# Reshaping a nanobody against a bacterial FMN reductase-like protein

The target was a bacterial NADPH-dependent FMN reductase-like domain-containing protein, possibly one domain of it: MQKIEILIGSPRKRGNTFSLAEMLIQNLDKEKTISDTTYLYDFEIKPCNDCRACKKGKMECVIDDDMKEICQRLENSDIIIIGTPIYWFGPSAKTKLMLDRFRPYFANKKLAGKMASLLLPSGTGKPDCDLTIEMFKRSFEALGIKYIGAVTAKAFDIGEAGKDKNAIASIVELSAQIN

The starting binder was a 126-residue nanobody: EVQLLESGGGLVQAGDSLRLSCAASGRIFPLNWMGWFRQAPGKEREFVAAINLAFGSTYYADSVKGRFTISRDNAKNTVYLQMNSLKPEDTAIYYCAAGTSWDYLVSDSSGWKSYWGQGTQVTVSS

Computed backbone of the complex, before any changes:
């Protein structure tokens, strides 16, 4: 059983980010995969304060907040799916807070060898996503995480992601890499 | 704190059906899973069925596949176990369970929480 951690970085629990995740799950083989979900807006994630404590000793972050739970879920997974709406050509603020807190993983390499993918609904679709994709690709490379692609979708209203034929095709392709 | 309240157990004949319910109340941590375990006299507790609370994906023990169905009422914090074609071997105490991750629900895991009901007796006579 491959373990999948799905991170939903949208403030809306049932918006287009969730819809893309739901489409992915519907295309996964239930006999080979198990998926857990984390709604980032339910968790307290303080900003990294640049203390550098994670570069020494145990190579762990010293901030005592809900990021500890998220880290445990990520470390226990084989595949990390990060879903976020595109806000100002970047991820949501909550998603970026989480990413900033990945700093210990540069030192301790606990996420190295895992696979990761992105689910990115936006107002105009793929053209809005290029900077966000590049940011994550470079972040994954620095952490030893294998990037396995992104699903982009043109989605203004709830349910529009499910009507984007390119998004549907990308979901099928992504699921084939996981299955 | 999450509290789990089971109902629907009873005495039935082989071939009959029963429907178990489990209502969850309270909130401490985001739950990912709810499900059912059972323990027959003199045996270890075993997994029966689980449902993912976000996406509705369902999983079953091989011994109950095709006979039991787990479902969720999206408007309520309630899961159901429809048990069809009951056999004497299904006789057990059935426990509702909930977990913040799959590992809590089905195996040892580090640092995550799981929650259990008090159990409801199901007895299937031949």
């Amino acid at each position: 059983m491959q373990k999948i951690e799905i991170l939903i970085g949208s403030p809306r629990k049932r918006g287009n980010t969730f819809s893309l995740a739901e489409m992915l799950i519907q295309n996964l083989d239930k006999e080979k995969t198990i998926s857990d979900t984390t709604y980032l807006y339910d968790f307290e994630i303080k900003p990294c304060n640049d203390c550098r404590a994670c570069k020494k000793g145990k190579m762990e972050c010293v901030i005592d907040d809900d990021m500890k739970e998220i880290c445990q879920r990520l470390e226990n997974s084989d595949i990390i799916i990060i879903g976020t709406p595109i806000y100002w050509f970047g991820p949501s603020a909550k998603t970026k807070l989480m990413l900033d807190r990945f700093r210990p993983y540069f030192a301790n390499k606990k996420l190295a060898g895992k696979m990761a993918s992105l689910l990115l609904p936006s107002g105009t679709g793929k053209p809005d996503c290029d900077l966000t994709i590049e940011m994550f690709k470079r972040s994954f490379e620095a952490l030893g995480i294998k990037y396995i692609g992104a699903v982009t979708a043109k989605a203004f209203d709830i349910g529009e992601a499910g009507k984007d034929k390119n998004a549907i095709a990308s979901i099928v392709e992504l699921s084939a890499q996981i299955n | 704190e999450v509290q789990l309240l089971e109902s629907g157990g009873g005495l039935v004949q082989a071939g009959d059906s029963l429907r178990l319910s489990c209502a969850a109340s309270g909130r401490i941590f985001p739950l990912n899973w709810m499900g059912w375990f059972r323990q027959a006299p003199g045996k270890e507790r075993e997994f029966v069925a689980a449902i993912n609370l976000a996406f509705g994906s369902t999983y079953y023990a091989d011994s109950v596949k095709g006979r039991f169905t787990i479902s969720r009422d999206n408007a309520k914090n309630t899961v159901y176990l429809q048990m069809n074609s009951l056999k004497p071997e299904d006789t057990a105490i059935y426990y509702c369970a909930a977990g913040t991750s799959w590992d809590y629900l089905v195996s040892d895991s580090s640092g995550w929480k799981s929650y259990w009901g008090q159990g409801t007796q199901v007895t299937v006579s031949s």

The site spanned helices, strands and loops. The binder's CDR1 lay against target Asp36, Thr37 and Phe43, CDR2 reached a largely nonpolar patch around target Ile6, Phe18 and Ile25, and CDR3 met target Lys3, Ile34, Asp36 and Glu69. Numbering is sequential along each chain, not by an antibody scheme.

All structures were modelled, and all binding effects were predicted from those models rather than measured. Each design was made from, and compared with, the best so far, called the parent.

## A54S, D103R, W112P and K113G

With A54S, D103R, W112P and K113G, predicted binding was greatly reduced. No reliable complex emerged. Arginine at binder position 103 put a positive charge where aspartate had paired with target Lys3, and proline removed the ring that had rested on target Glu69. Either could have hurt, but the four replacements were not separated.

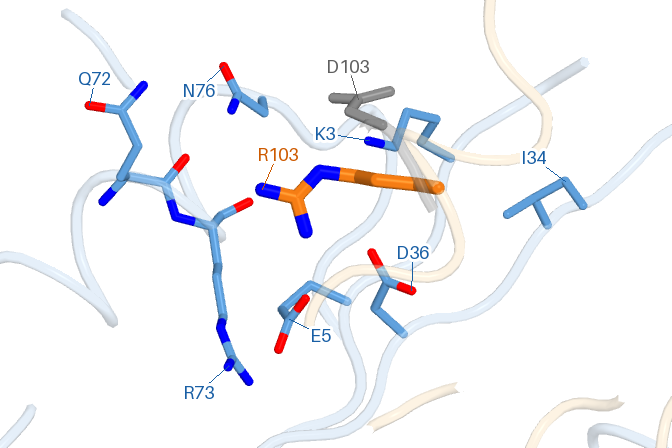
D103R, overlaid on the parent's pose near target Lys3 and Asp36, with the old side chain gray, the new one orange and target residues blue. These views use one predicted model apiece and draw its polar contacts as dashes; only those that persist from model to model count as bonds in the text.

## F55D

F55D alone was predicted to diminish binding sharply. Binder Phe55, in CDR2, had nestled against target Ile6, Phe18, Ala21, Glu22, Ile25 and Thr37, and the variant could not be placed with confidence. Aspartate probably failed to cover this greasy patch, and burying its charge near Glu22 would be costly.

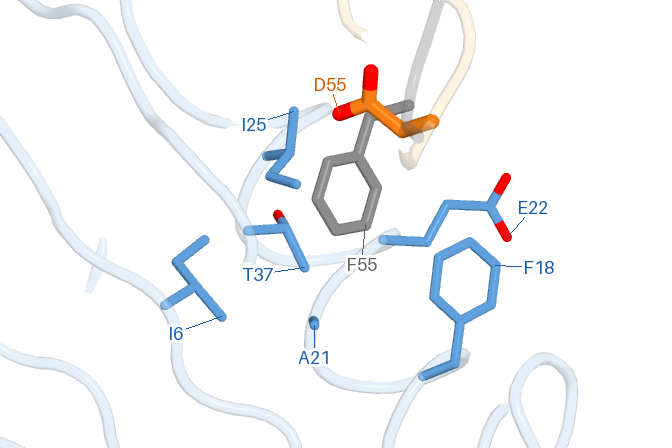
F55D beside target Ile6, Phe18, Glu22 and Ile25.

## P30S and D103T

The pair P30S and D103T outperformed the parent in silico and was carried forward. Binder position 30 traded proline's packing on target Phe43 for a backbone hydrogen bond to target Arg73, perhaps helped by serine's greater flexibility. In CDR3, Thr103 hydrogen-bonded to target Lys3 in place of the salt bridge. The gain could not be assigned to either replacement, but the charge pair was evidently dispensable.

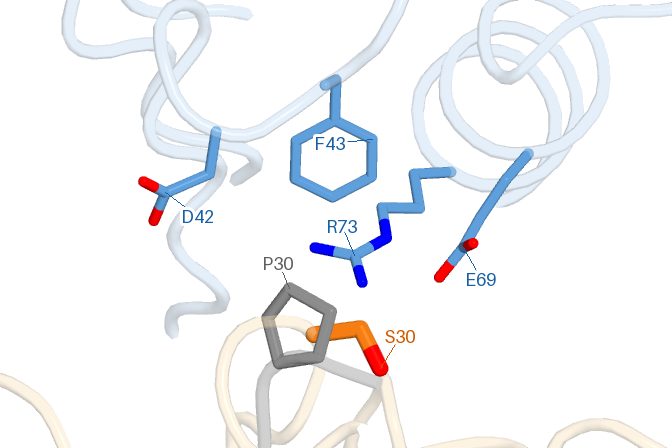
P30S near target Phe43 and Arg73.

## N32L

N32L was far inferior by the score. Binder Asn32, in CDR1, had lain against target Asp36 and Thr37 and hydrogen-bonded to the Thr37 backbone. With leucine, the model found no convincing pose. Leucine is similar in size but has no amide, so it may have left a target backbone group covered and without a partner.

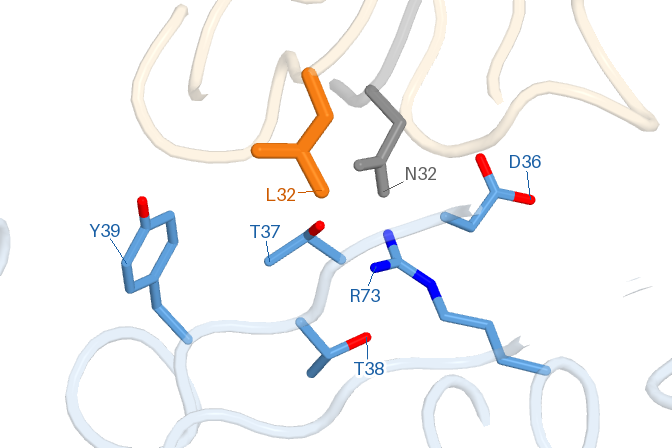
N32L next to target Asp36 and Thr37.

## A54S

On its own, A54S was expected to enhance affinity, and this design became the parent. Binder Ala54 had only grazed target Arg14, Phe18, Thr37 and Tyr39. Serine hydrogen-bonded to Tyr39 and made a backbone hydrogen bond to Arg14, suggesting that a small hydroxyl suited this polar rim. Elsewhere, binder Tyr104 settled on target Asn76, though binder Arg72 drew near the like-charged target Arg14.

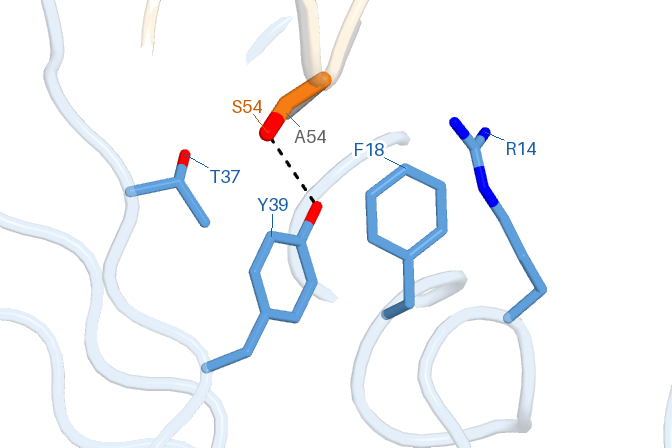
A54S among target Arg14, Phe18, Thr37 and Tyr39.

## S101T

The single replacement S101T underperformed badly in silico. Binder Ser101, in CDR3, had hydrogen-bonded to target Asp36, whereas threonine merely pressed against it. The added methyl group may have turned the hydroxyl away in this parent. New contacts from binder Asn32 to target Thr37 and binder Thr103 to target Asn76 did not compensate.

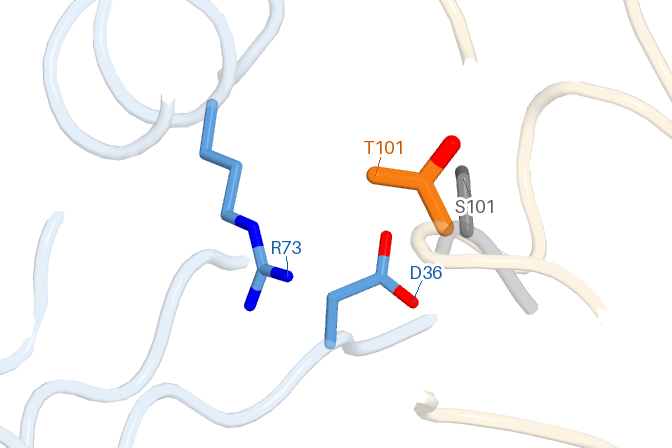
S101T near target Asp36 and Arg73.

## F55H and T100W

Combining F55H with T100W reduced predicted binding severely. No trustworthy pose was obtained. Histidine offered the nonpolar patch a smaller, more polar ring, while tryptophan added bulk where binder Thr100 had just brushed target Asp36, Glu69 and Arg73. Poorer burial and crowding were both plausible causes.

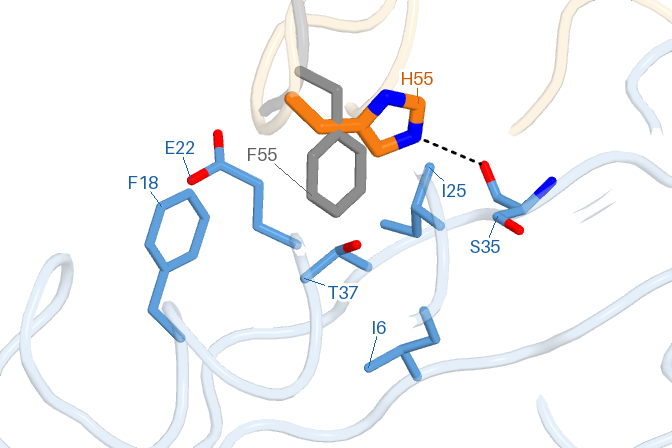
F55H facing target Ile6, Phe18, Glu22 and Ile25.

## F29W, L53V, S54F and S101H

A design carrying F29W, L53V, S54F and S101H fell far below the parent by the score. Binder Trp29 lost phenylalanine's packing on target Asp42 and Phe43, and Val53 lost a faint touch on target Arg14. Binder Phe54 leaned on target Phe18 and Tyr39 but gave up serine's hydrogen bonds. Binder His101 reached target Glu5 with a hydrogen bond, yet only packed on Asp36 and Arg73. Together, the new contacts apparently did not repay those lost.

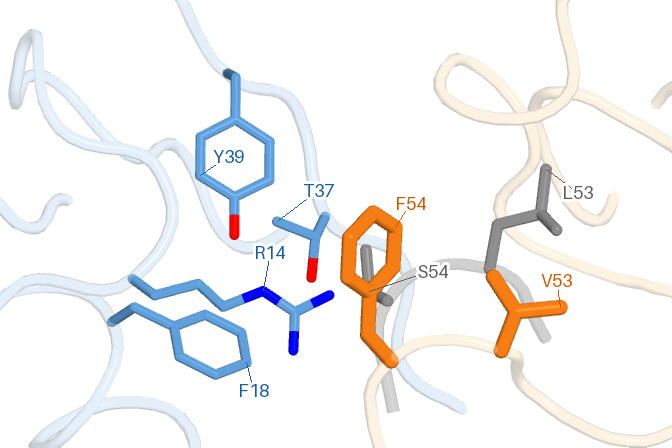
S54F and L53V near target Arg14, Phe18 and Tyr39.

## F29V, S54Y, Y104N and W112E

F29V, S54Y, Y104N and W112E together were expected to reduce affinity markedly. The nanobody shifted on the target. Binder Val29 still touched target Asp42 but no longer Phe43, and binder Tyr54 packed on target Thr37 and Tyr39 without serine's hydrogen bonds. Binder positions 104 and 112 both left target Asn76. The damage may have spread, since the unchanged binder Phe55 lost target Ile6 and binder Ser101 lost its bond to target Asp36.

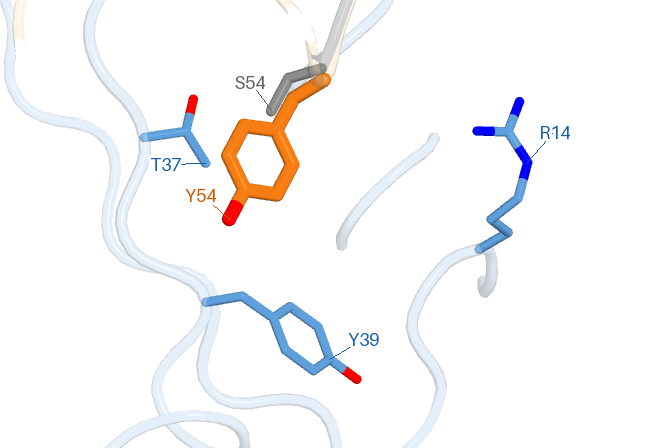
S54Y beside target Arg14, Thr37 and Tyr39.

## F29Y, S30G, S54V and T100R

Predicted binding dropped steeply with F29Y, S30G, S54V and T100R. Binder Tyr29 hydrogen-bonded to target Lys13 and Asp42, and binder Arg100 paired with target Glu69, although close to the positive Arg73. However, the pose moved, Gly30 lost the bond to Arg73, and Val54 exchanged hydrogen bonds for contact with target Phe18. Binder Arg27 also lost its salt bridges to target Asp66 and Glu69, so the new polar contacts came at the expense of existing ones.

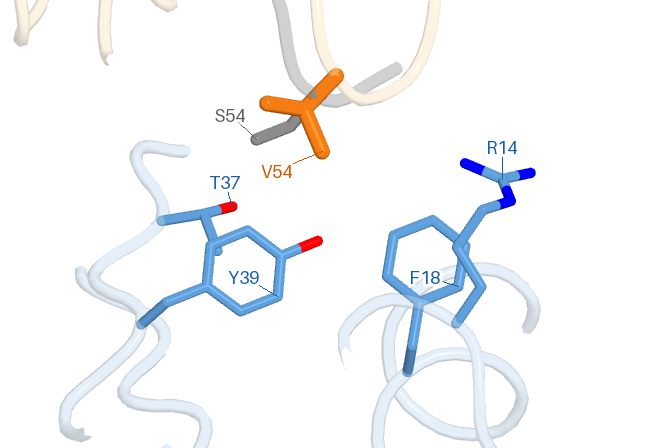
S54V near target Arg14, Phe18 and Tyr39.

## N32D and Y104F

N32D with Y104F was much inferior in silico. Binder Asp32 kept a hydrogen bond to the target Thr37 backbone but set a negative charge beside target Asp36, probably causing repulsion. Binder Phe104, lacking tyrosine's hydroxyl, lost contact with target Asn76, and the salt bridge from binder Arg27 to target Glu69 disappeared. Both replacements may have contributed.

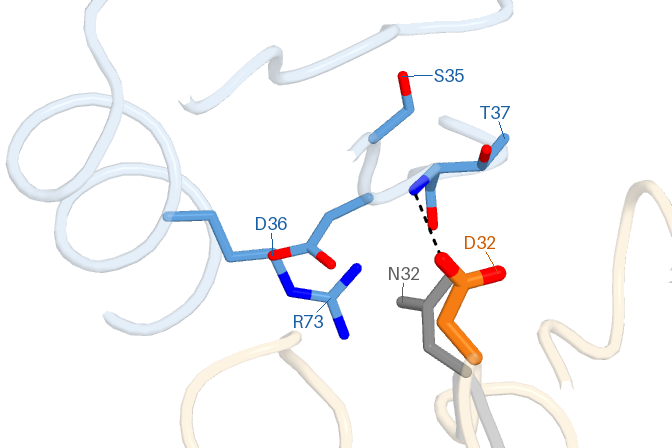
N32D beside target Asp36 and Thr37.

## S57T

S57T left predicted binding essentially unchanged, and the parent was retained. Neither serine nor threonine at this CDR2 position touched the target consistently, which may explain why the extra methyl mattered so little. Binder Thr103 lost its packing on target Asp36 without evident cost.

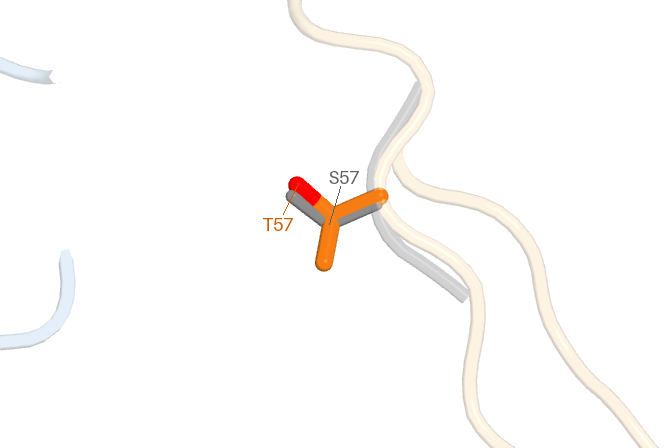
S57T, with no target residue close enough to be drawn.

## S30G, S54R, T103E and Y104W

The combination of S30G, S54R, T103E and Y104W was predicted to diminish binding heavily. Its placement was too uncertain to read contacts from. In the parent, binder Ser54 lay by target Arg14, while binder Thr103 ran along target Ile34 and Ser35 and hydrogen-bonded to Asp36. Arginine at the former and glutamate at the latter would each have faced a like charge, a possible but unisolated cause.

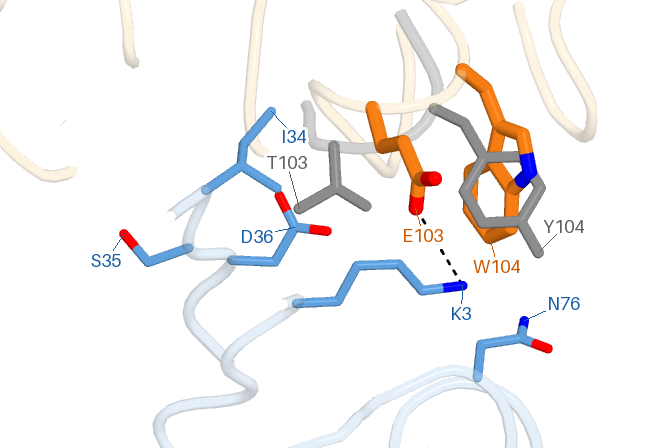
T103E and Y104W near target Ile34, Asp36 and Asn76.

## S30K, S54K, F55Y and T100I

S30K, S54K, F55Y and T100I produced a design that greatly underperformed in silico. Again no dependable pose emerged. The binder's new lysines occupied positions that had bonded to target Arg73 and Arg14, inviting repulsion. Tyr55 added a hydroxyl to the ring facing the nonpolar patch, and Ile100 added a greasy group near charged target residues. Their separate effects remained unknown.

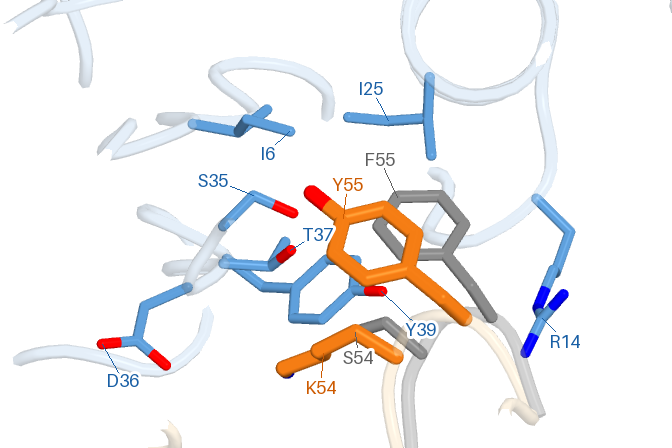
F55Y and S54K, overlaid on the parent's pose near target Ile6, Arg14, Ile25 and Tyr39.

## S57T, S101T, D108L and K113G

With S57T, S101T, D108L and K113G, predicted binding was improved, and all four were carried forward. Binder Thr57 now rested on target Lys30, and binder Thr101 packed on target Asp36 and Arg73 instead of hydrogen-bonding to Asp36. Binder Trp33 gained packing on target Ile34 and a hydrogen bond to Asp36, while binder Thr103 withdrew from that strand. Positions 108 and 113 had no lasting target contact before or after.

S57T alone had been neutral and S101T alone strongly unfavorable, so context mattered. The other replacements may have reshaped CDR3 or helped by removing charges, but the contacts did not settle this.

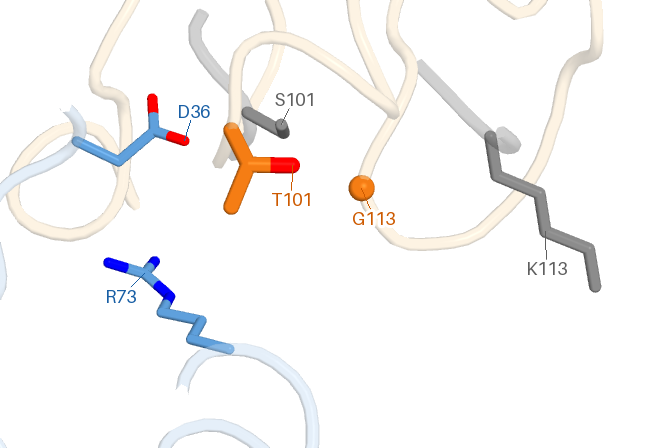
S101T and K113G, with target Asp36 and Arg73.

## S30Y

S30Y was about level with the parent by the score and was not kept. Binder Tyr30 preserved the backbone bond to target Arg73, packed on target Phe43 and hydrogen-bonded to target Asp66. Meanwhile, binder Arg27 lost its salt bridge to target Glu69. There was room for a large ring, but its gains may have been offset nearby.

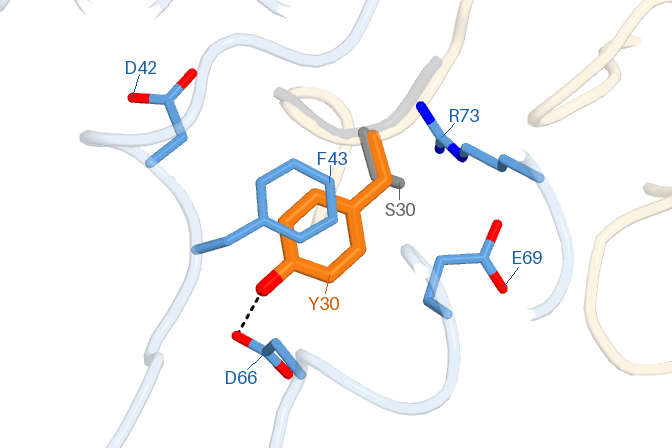
S30Y among target Phe43, Asp66, Glu69 and Arg73.

## F55Q and W112S

F55Q paired with W112S was expected to reduce affinity. Binder Gln55 touched only target Ile25, abandoning Ile6, Phe18, Ala21 and Glu22, and binder Ser112 lost tryptophan's contact with target Glu69. Both replacements exchanged a broad aromatic surface for a smaller polar group, so lost packing was the likely cause.

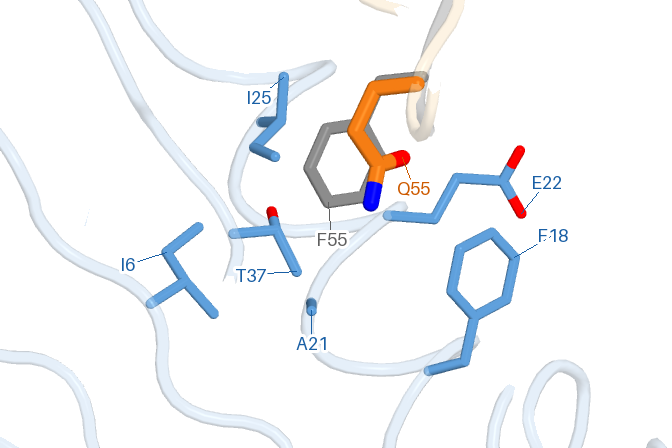
F55Q facing target Ile6, Phe18, Ala21 and Ile25.

## N32Q

N32Q caused a large fall in predicted binding. Binder Gln32 still hydrogen-bonded to the target Thr37 backbone but no longer packed on Asp36. Binder Thr57 and Tyr104 lost target Lys30 and Gln72, respectively, while binder Ser54 and Phe55 gained some packing. The extra methylene may have preserved the hydrogen bond only by disturbing the surrounding fit.

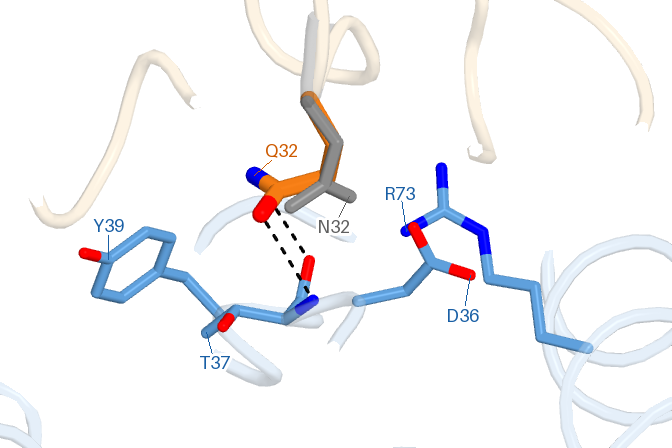
N32Q next to target Asp36, Thr37 and Tyr39.

## The resulting design

The best design carried P30S, A54S, S57T, S101T, D103T, D108L and K113G. It was far superior to the start by the score, and its interface was predicted with confidence.

Its sequence was: EVQLLESGGGLVQAGDSLRLSCAASGRIFSLNWMGWFRQAPGKEREFVAAINLSFGTTYYADSVKGRFTISRDNAKNTVYLQMNSLKPEDTAIYYCAAGTTWTYLVSLSSGWGSYWGQGTQVTVSS

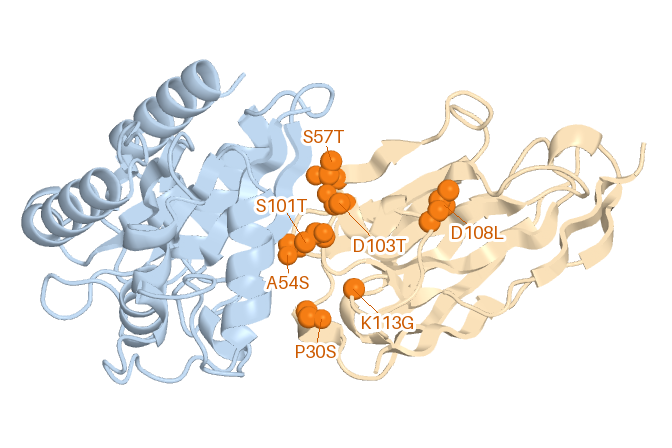
The whole final complex, with the target pale blue, the binder pale orange and side chains that differ from the start as orange spheres.

## What this target wants from a binder

The predictions favored a nonpolar aromatic side chain, phenylalanine, at binder position 55, covering target Ile6, Phe18, Ala21 and Ile25. Beside it they favored a small hydroxyl, Ser54, bonding to target Tyr39. Every design with a more polar residue at 55 or a larger one at 54 fared worse, though most carried other replacements too.

Along the target strand from Ile34 to Thr37, the models favored precise hydrogen bonding. Binder position 32 needed asparagine's short, neutral amide, as leucine and glutamine each fared poorly alone. Binder Asn52 bonded to the target Ser35 backbone, while binder Trp33 and Trp102 packed on Ile34 and bonded to Asp36, though these positions were never varied.

Around this core, the best model paired binder Arg27 with target Asp66 and Glu69, and set the binder's aromatic Phe29, Tyr59, Tyr104 and Trp112 against target Phe43, Lys30, Gln72 and Glu69, respectively. Binder position 30 accepted serine or tyrosine, bonding through its backbone to target Arg73, whereas threonine at 101 suited the site only alongside other replacements.

The predictions argued for avoiding charge in the nonpolar patch and, more tentatively, negative groups beside target Asp36, positive groups beside target Arg14 or Arg73, and new contacts that displace established ones.